Shaping a nanobody against a nuclear transport factor 2 family protein

The target is a nuclear transport factor 2 family protein from Bacteroidota, and our sequence may cover just one domain of it. The site combines a stretch of strand with neighbouring loops and part of a helix. Every structure and outcome here is computed, so statements about binding are predictions with no measured affinity behind them.

The target sequence is: MTTQDVANRLVELMRMGQVQQVQEELYADDVTSTEPAHSPIPSATGKNAVMQKGAAFAAMIETRHGGSFSDAVVGGRYFSCAMTLDATFKEKGRMNLEEICVFEVKEGKIVSDQFFF

The starting nanobody is: QVQLQESGGGLVQAGGSLRLSCTVSGRIYIGSYVGWFRQAAGKGREFVAAMQVFLGKTYHTDSVKGRFTISKDSAKNTMYLQMNSLKPEDTAVYYCAHSRYGSLPENPEAVDNWGQGTQVTVSS

Numbering runs straight along each chain, without an antibody numbering scheme. The residues we change always belong to the nanobody, and the residues they touch belong to the target.

At the start, the nanobody's CDR1 loop lies along the target's strand at Asn96 and Glu98, while CDR2 meets a largely hydrophobic patch formed by the target's Pro40, Met60, Phe89 and Met95. We compare each mutant with the best design so far, which we call the parent sequence.

We begin in CDR1 with Arg27 to His and Tyr29 to Arg. Both original residues pack against the target's Asn96. Arg27 also hydrogen bonds to it and forms a salt bridge with Glu98, while Tyr29 packs against Glu98 and hydrogen bonds to it. Computed binding goes down. Arg29 takes over the salt bridge and bonds to the Glu98 backbone, but His27 keeps only its packing. Moving the charge apparently does not make up for the lost contacts with Asn96.

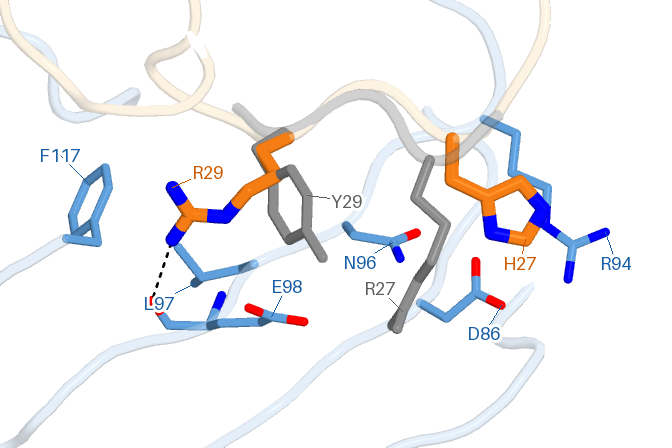
Arg27 to His and Tyr29 to Arg near the target's Asn96 and Glu98, with old side chains gray, new ones orange and target residues blue. Dashes in these pictures mark polar contacts in a single prediction; the text goes by what most predictions agree on, which may be fewer bonds.

The next mutant combines Tyr29 to Ser, Gly31 to Ser, Phe54 to Leu and Gly102 to Ala. Phe54, in CDR2, covers the hydrophobic patch and the target's Lys92, while both glycines only graze His38. The result is a large predicted loss, with no reliable placement on the target. Shrinking two aromatic residues at once may remove too much contact surface.

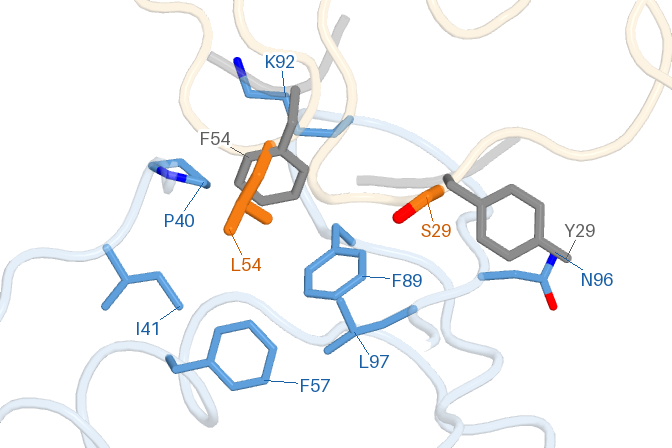
Phe54 to Leu and Tyr29 to Ser, with the target's Pro40, Phe89 and Asn96.

Now take Ile28 to Thr and Val53 to Phe. Ile28 pairs backbone to backbone with the target's Asn96, and Val53 rests on Met95. This pair is predicted to be very harmful, and no dependable complex emerges. The larger ring might crowd Met95, or threonine might unsettle CDR1, but we cannot separate the two.

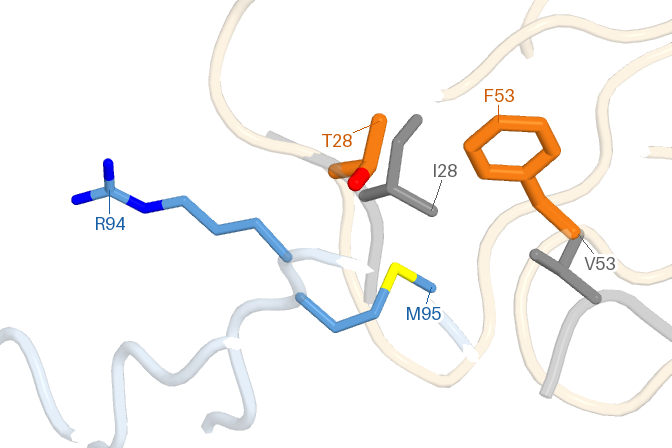
Ile28 to Thr and Val53 to Phe beside the target's Arg94 and Met95.

Another mutant carries Phe54 to Lys, Leu55 to Tyr and Tyr101 to Leu. Phe54 sits on the hydrophobic patch, Leu55 touches the target's Pro40, and Tyr101 in CDR3 brushes His38. Computed binding falls steeply, leaving the pose uncertain. A charged lysine facing a greasy surface is a plausible cause.

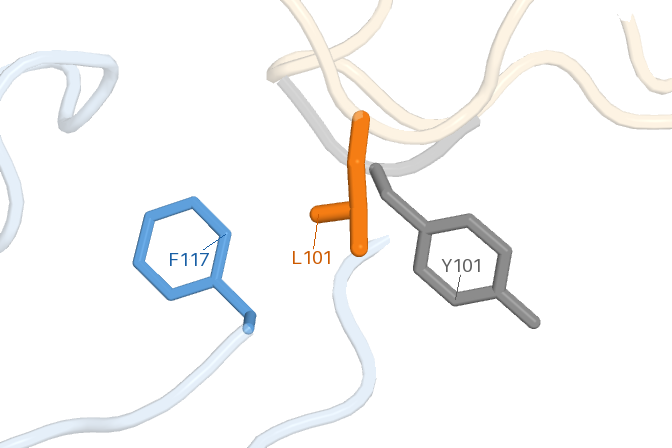
Tyr101 to Leu, laid onto the parent's pose, near the target's Phe117.

We return to Tyr29 to Ser, Gly31 to Ser and Phe54 to Leu, this time leaving Gly102 alone. These positions face the target's strand, His38 and the hydrophobic patch, respectively. We get a large predicted loss, again without a trustworthy pose. The earlier loss therefore did not require Ala102, although we cannot tell how these three changes share the cost.

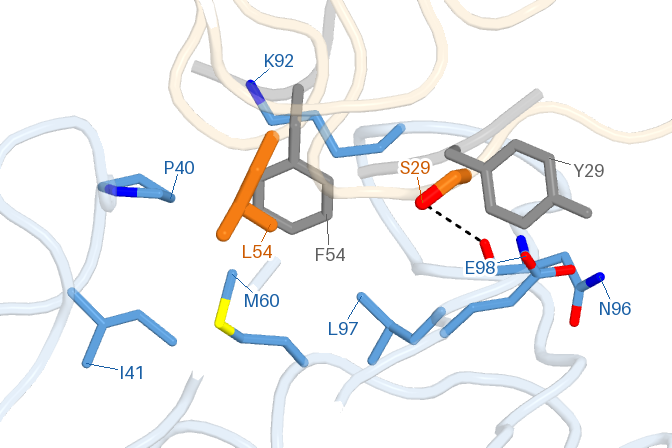
Phe54 to Leu and Tyr29 to Ser, with the target's Pro40, Met60, Asn96 and Glu98.

Consider Tyr29 to Thr, Ile30 to Phe and Leu55 to Met. Tyr29 lies on the target's strand and Leu55 on Pro40. Ile30 packs against Pro40, Phe89 and Met95 while pairing with the Asn96 backbone. Computed binding goes down sharply. Phe30 reaches further, adding Phe57, Leu97 and Phe117, and Met55 keeps Pro40, but Thr29 loses Glu98 and hardly meets the strand. Broader packing at one position seemingly cannot offset a weaker hold next door.

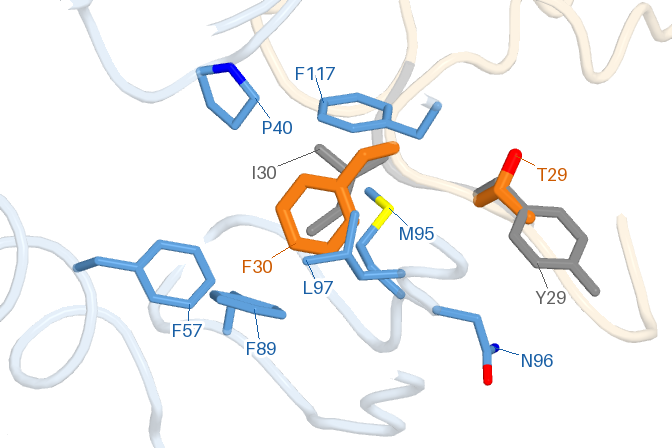
Ile30 to Phe and Tyr29 to Thr among the target's Phe57, Phe89, Asn96 and Phe117.

Next come Ile28 to Asn, Tyr29 to Thr, Phe54 to Ile and Gly102 to Asn. The first two positions hold the target's strand, Phe54 covers the patch, and Gly102 skims His38. The set is predicted to be strongly harmful, and the nanobody finds no convincing position. Weakening the strand and patch contacts together is a likely explanation.

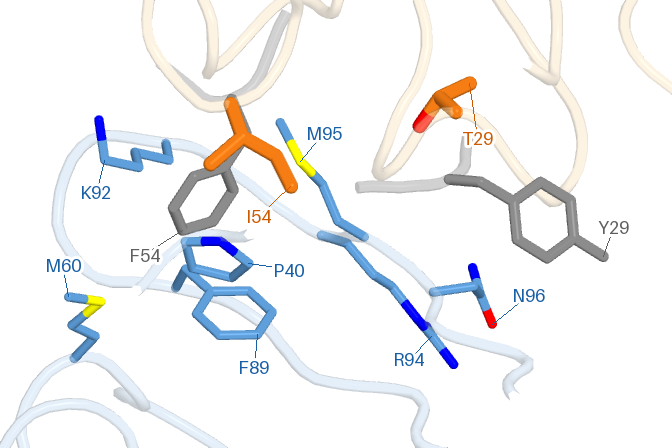
Phe54 to Ile and Tyr29 to Thr, laid onto the parent's pose, with the target's Phe89, Met95 and Asn96.

Within CDR1, we try Tyr29 to Asn and Ile30 to Gly. Together the original residues link the target's strand to Pro40 and Phe89. The predicted loss is large, and the binding geometry is unresolved. Glycine removes a hydrophobic side chain and makes the backbone more flexible, which could loosen the pairing with Asn96.

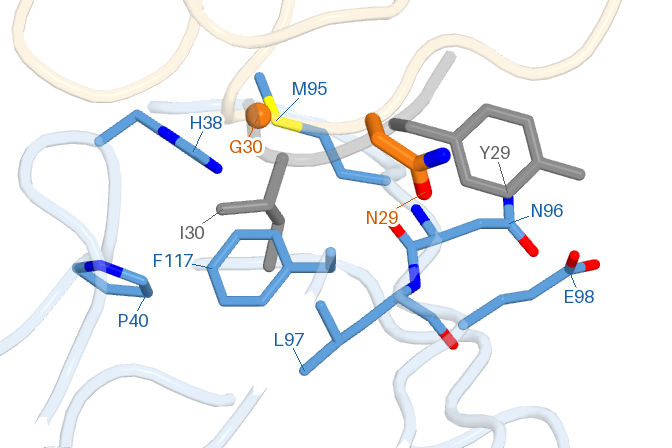
Ile30 to Gly and Tyr29 to Asn, laid onto the parent's pose, near the target's Pro40, Met95 and Asn96.

Also in CDR1 are Gly31 to Ser and Val34 to Leu. Gly31 only grazes the target's His38, and Val34 has no lasting contact. Here we have a predicted gain, and this mutant becomes the parent sequence. Ser31 packs against the target's Phe117, and the nanobody's framework Lys72 gains a hydrogen bond to the Lys92 backbone. Serine may fill a small gap, while any contribution from Leu34 is presumably indirect.

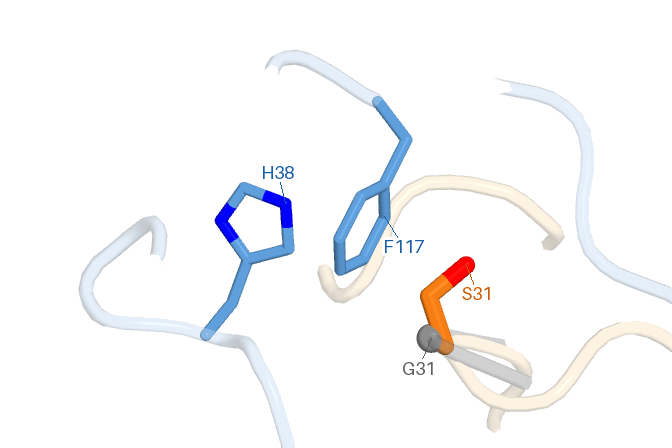
Gly31 to Ser beside the target's His38 and Phe117.

On this parent we make Tyr29 to Met, Ile30 to Phe and Ser31 to Ala. Tyr29 bonds to the target's Glu98, Ile30 now also reaches Phe57 and Leu97, and Ser31 meets Phe117. Computed binding drops. Met29 packs along the strand without a hydrogen bond, Phe30 trades Met95 for Phe117, and Ala31 makes only glancing contact. The nanobody's Arg27 regains a salt bridge to Glu98, which apparently does not compensate.

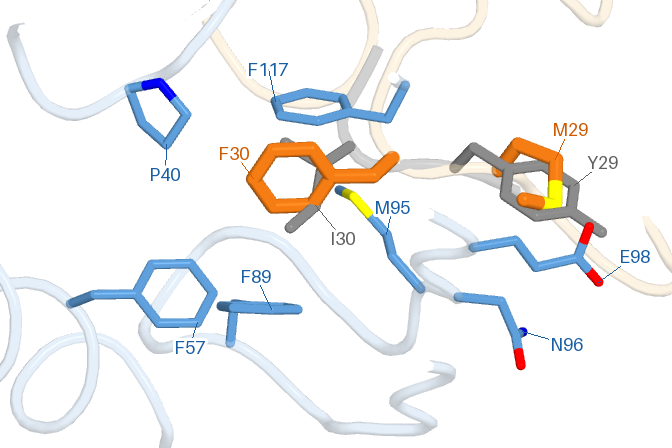
Ile30 to Phe and Tyr29 to Met, with the target's Met95, Glu98 and Phe117.

The following mutant has Arg27 to Pro, Ile28 to Ser, Ser31 to Asp and Tyr101 to Phe. Arg27 and Ile28 both hydrogen bond to the target's Asn96, Ser31 touches Phe117, and Tyr101 lies lightly against His38. A large predicted loss follows, with no credible pose. Proline could distort the loop where it meets the strand, and aspartate is a poor partner for an aromatic face.

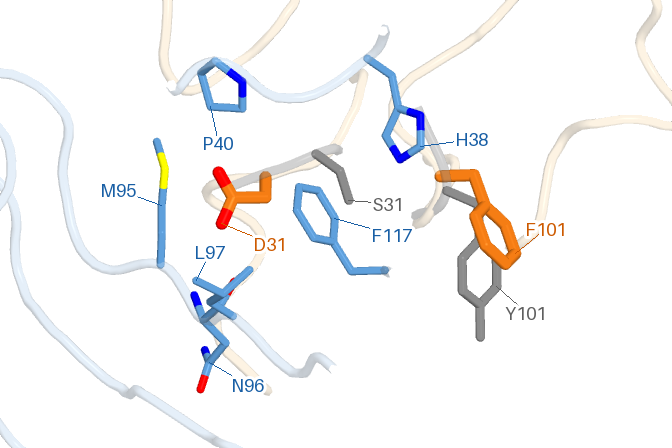
Tyr101 to Phe and Ser31 to Asp, laid onto the parent's pose, near the target's His38 and Phe117.

Now we have Arg27 to His, Ile28 to Val and Phe54 to Tyr. The first two residues engage the target's Asn96, and Phe54 spans the patch out to Met60. These conservative-looking changes are predicted to be very harmful. The main Asn96 contacts survive, but Tyr54 loses Met60. Elsewhere in the nanobody, Ile30 leaves Phe57, Leu55 shifts from Pro40 to His38, and Lys72 loses its hydrogen bond. The added hydroxyl may sit badly in the patch and shift the whole interface.

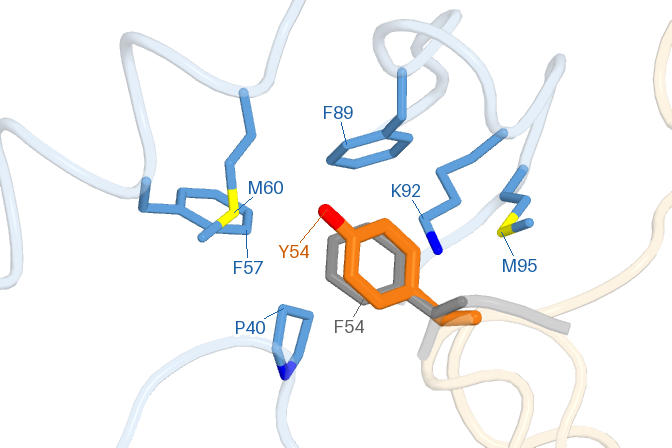
Phe54 to Tyr among the target's Pro40, Phe57, Met60 and Phe89.

We turn to Tyr29 to His, Phe54 to Leu and Asn107 to Ser. Tyr29 contacts the target's Asn96 and Glu98, Phe54 covers the patch and Lys92, and Asn107 makes no steady contact. Computed binding goes up, and all three changes enter the parent sequence. His29 packs against Leu97 and Phe117, bonds to the Glu98 backbone, and uses its own backbone to bond to Asn96. Leu54 retains Pro40, Met60 and Phe89. The nanobody's Ile28 gains Met95 and its Ser74 bonds to the Glu91 backbone, though Arg27 loses its hydrogen bond.

Both Leu54 and Ser31 appeared in earlier losses alongside Ser29. Their presence here suggests that serine at position 29 was the weak point, although the sequences differ elsewhere too.

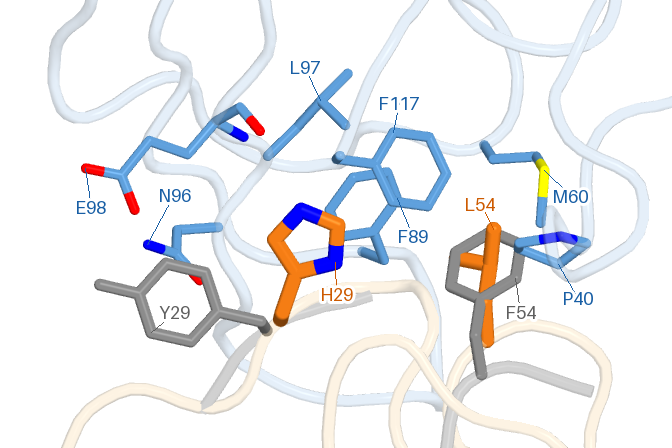
Phe54 to Leu and Tyr29 to His, with the target's Met60, Phe89, Leu97 and Phe117.

From there we try Leu55 to Gly, Tyr101 to Asn and Leu104 to Asn. Leu55 rests on the target's Pro40, Tyr101 now packs against Phe117, and Leu104 has no stable partner. This gives a predicted loss. Gly55 nearly lets go of Pro40, and Asn101 touches His38 in place of Phe117. Giving up hydrophobic packing at both places probably outweighs a new contact between the nanobody's Leu54 and Lys92.

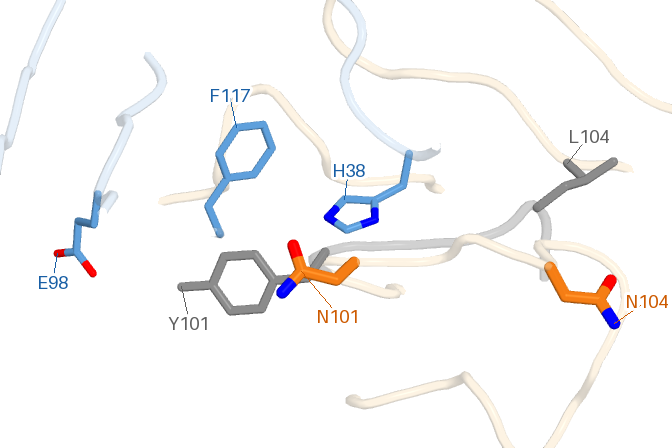
Tyr101 to Asn and Leu104 to Asn, with the target's His38, Glu98 and Phe117.

Next are Ile28 to Leu and Val53 to Ser, at positions that both pack against the target's Met95. The pair is predicted to be harmful. Leu28 keeps its backbone pairing but loses Met95, and Ser53 scarcely reaches it. The nanobody's Ile30 loses Met95 too, while His29 and Lys72 each drop a hydrogen bond. This methionine seems to need closely fitted hydrophobic neighbours.

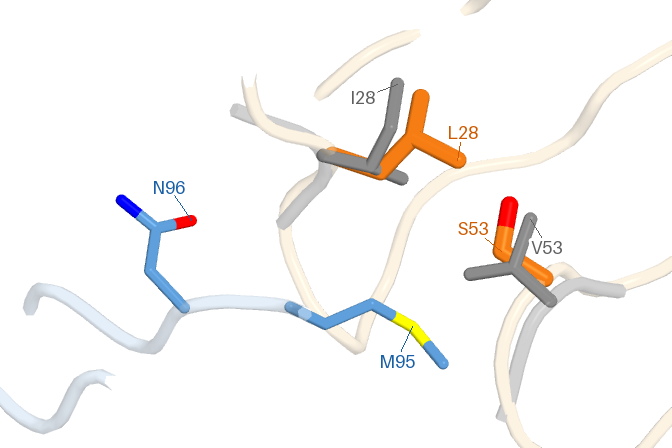
Ile28 to Leu and Val53 to Ser around the target's Met95 and Asn96.

Now consider His29 to Ser, Leu54 to Phe and Gly102 to Ala. His29 holds the target's strand and Phe117, Leu54 sits on the patch, and Gly102 skims His38. Computed binding declines. Phe54 recovers Lys92 and Met95, and Ala102 packs against His38, but Ser29 makes just a hydrogen bond to the Asn96 backbone. The framework hydrogen bonds also disappear. Again, a small residue at position 29 appears costly.

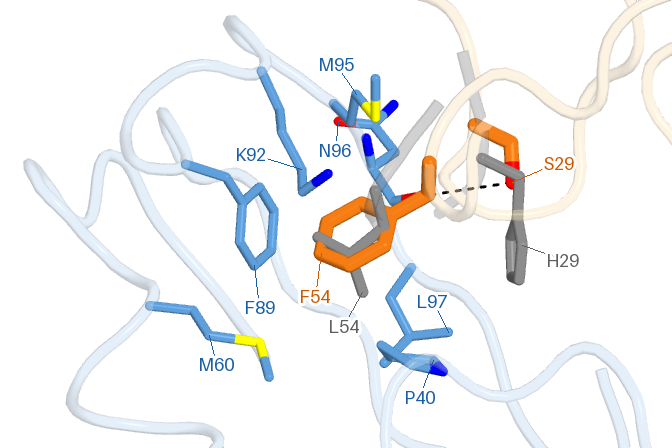
Leu54 to Phe and His29 to Ser, with the target's Lys92, Met95, Asn96 and Leu97.

In CDR3 we combine Ser99 to Leu, Gly102 to Ala, Ser103 to Ile and Leu104 to Asn. Of the original residues, only Gly102 touches the target, faintly, at His38. The outcome is a predicted gain, and we keep all four changes. Ile103 packs against the target's Ala37 and His38, Ala102 stays marginal, and the others make no steady contact. The added hydrophobic surface is the likeliest reason, although effects on loop shape could contribute.

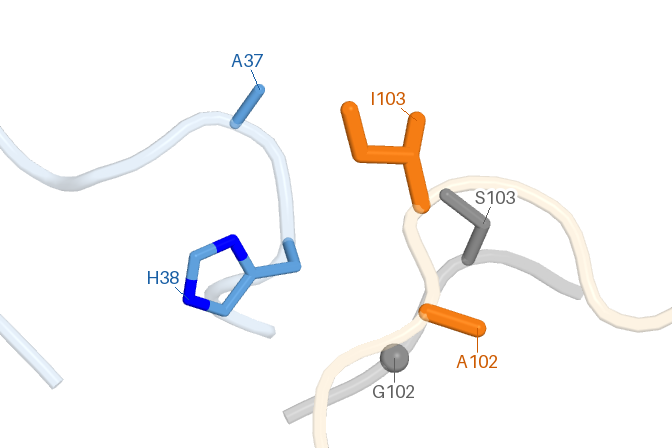
Ser103 to Ile and Gly102 to Ala beside the target's Ala37 and His38.

That mutant is the best design overall, with a large predicted gain over the start and a confidently modelled interface. It carries Tyr29 to His, Gly31 to Ser, Val34 to Leu, Phe54 to Leu, Ser99 to Leu, Gly102 to Ala, Ser103 to Ile, Leu104 to Asn and Asn107 to Ser.

Its sequence is: QVQLQESGGGLVQAGGSLRLSCTVSGRIHISSYLGWFRQAAGKGREFVAAMQVLLGKTYHTDSVKGRFTISKDSAKNTMYLQMNSLKPEDTAVYYCAHLRYAINPESPEAVDNWGQGTQVTVSS

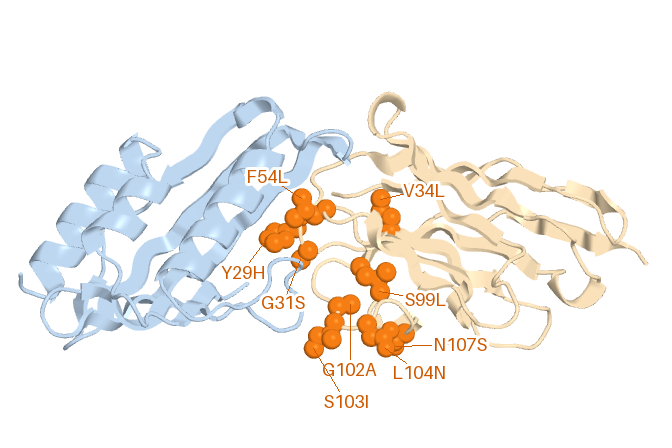
The final complex, with the target pale blue, the nanobody pale orange and side chains that differ from the start as orange spheres.

So what does this target want? The predictions favor a CDR1 that pairs with the backbone of the target's Asn96, using isoleucines at binder positions 28 and 30 that also pack against Met95. Between them, they favor a ring that can hydrogen bond, with histidine in the best design. Arg27 stays throughout, ending in a salt bridge with the target's Asp86.

Over the target's Pro40, Met60, Phe89 and Met95, the predictions favor nonpolar side chains: valine at binder position 53, leucine or phenylalanine at 54, and leucine at 55. At the edge, the binder's Ser31 and Tyr101 meet Phe117, its Ile103 covers Ala37 and His38, and its Lys72 and Ser74 bond to the backbone around Lys92.

The predictions argue against small polar residues at binder position 29, glycine or phenylalanine at 30, charge or a hydroxyl at 54, and stripping the packing from 53, 55 or 101. Since every mutant combines several changes, these preferences remain inferences.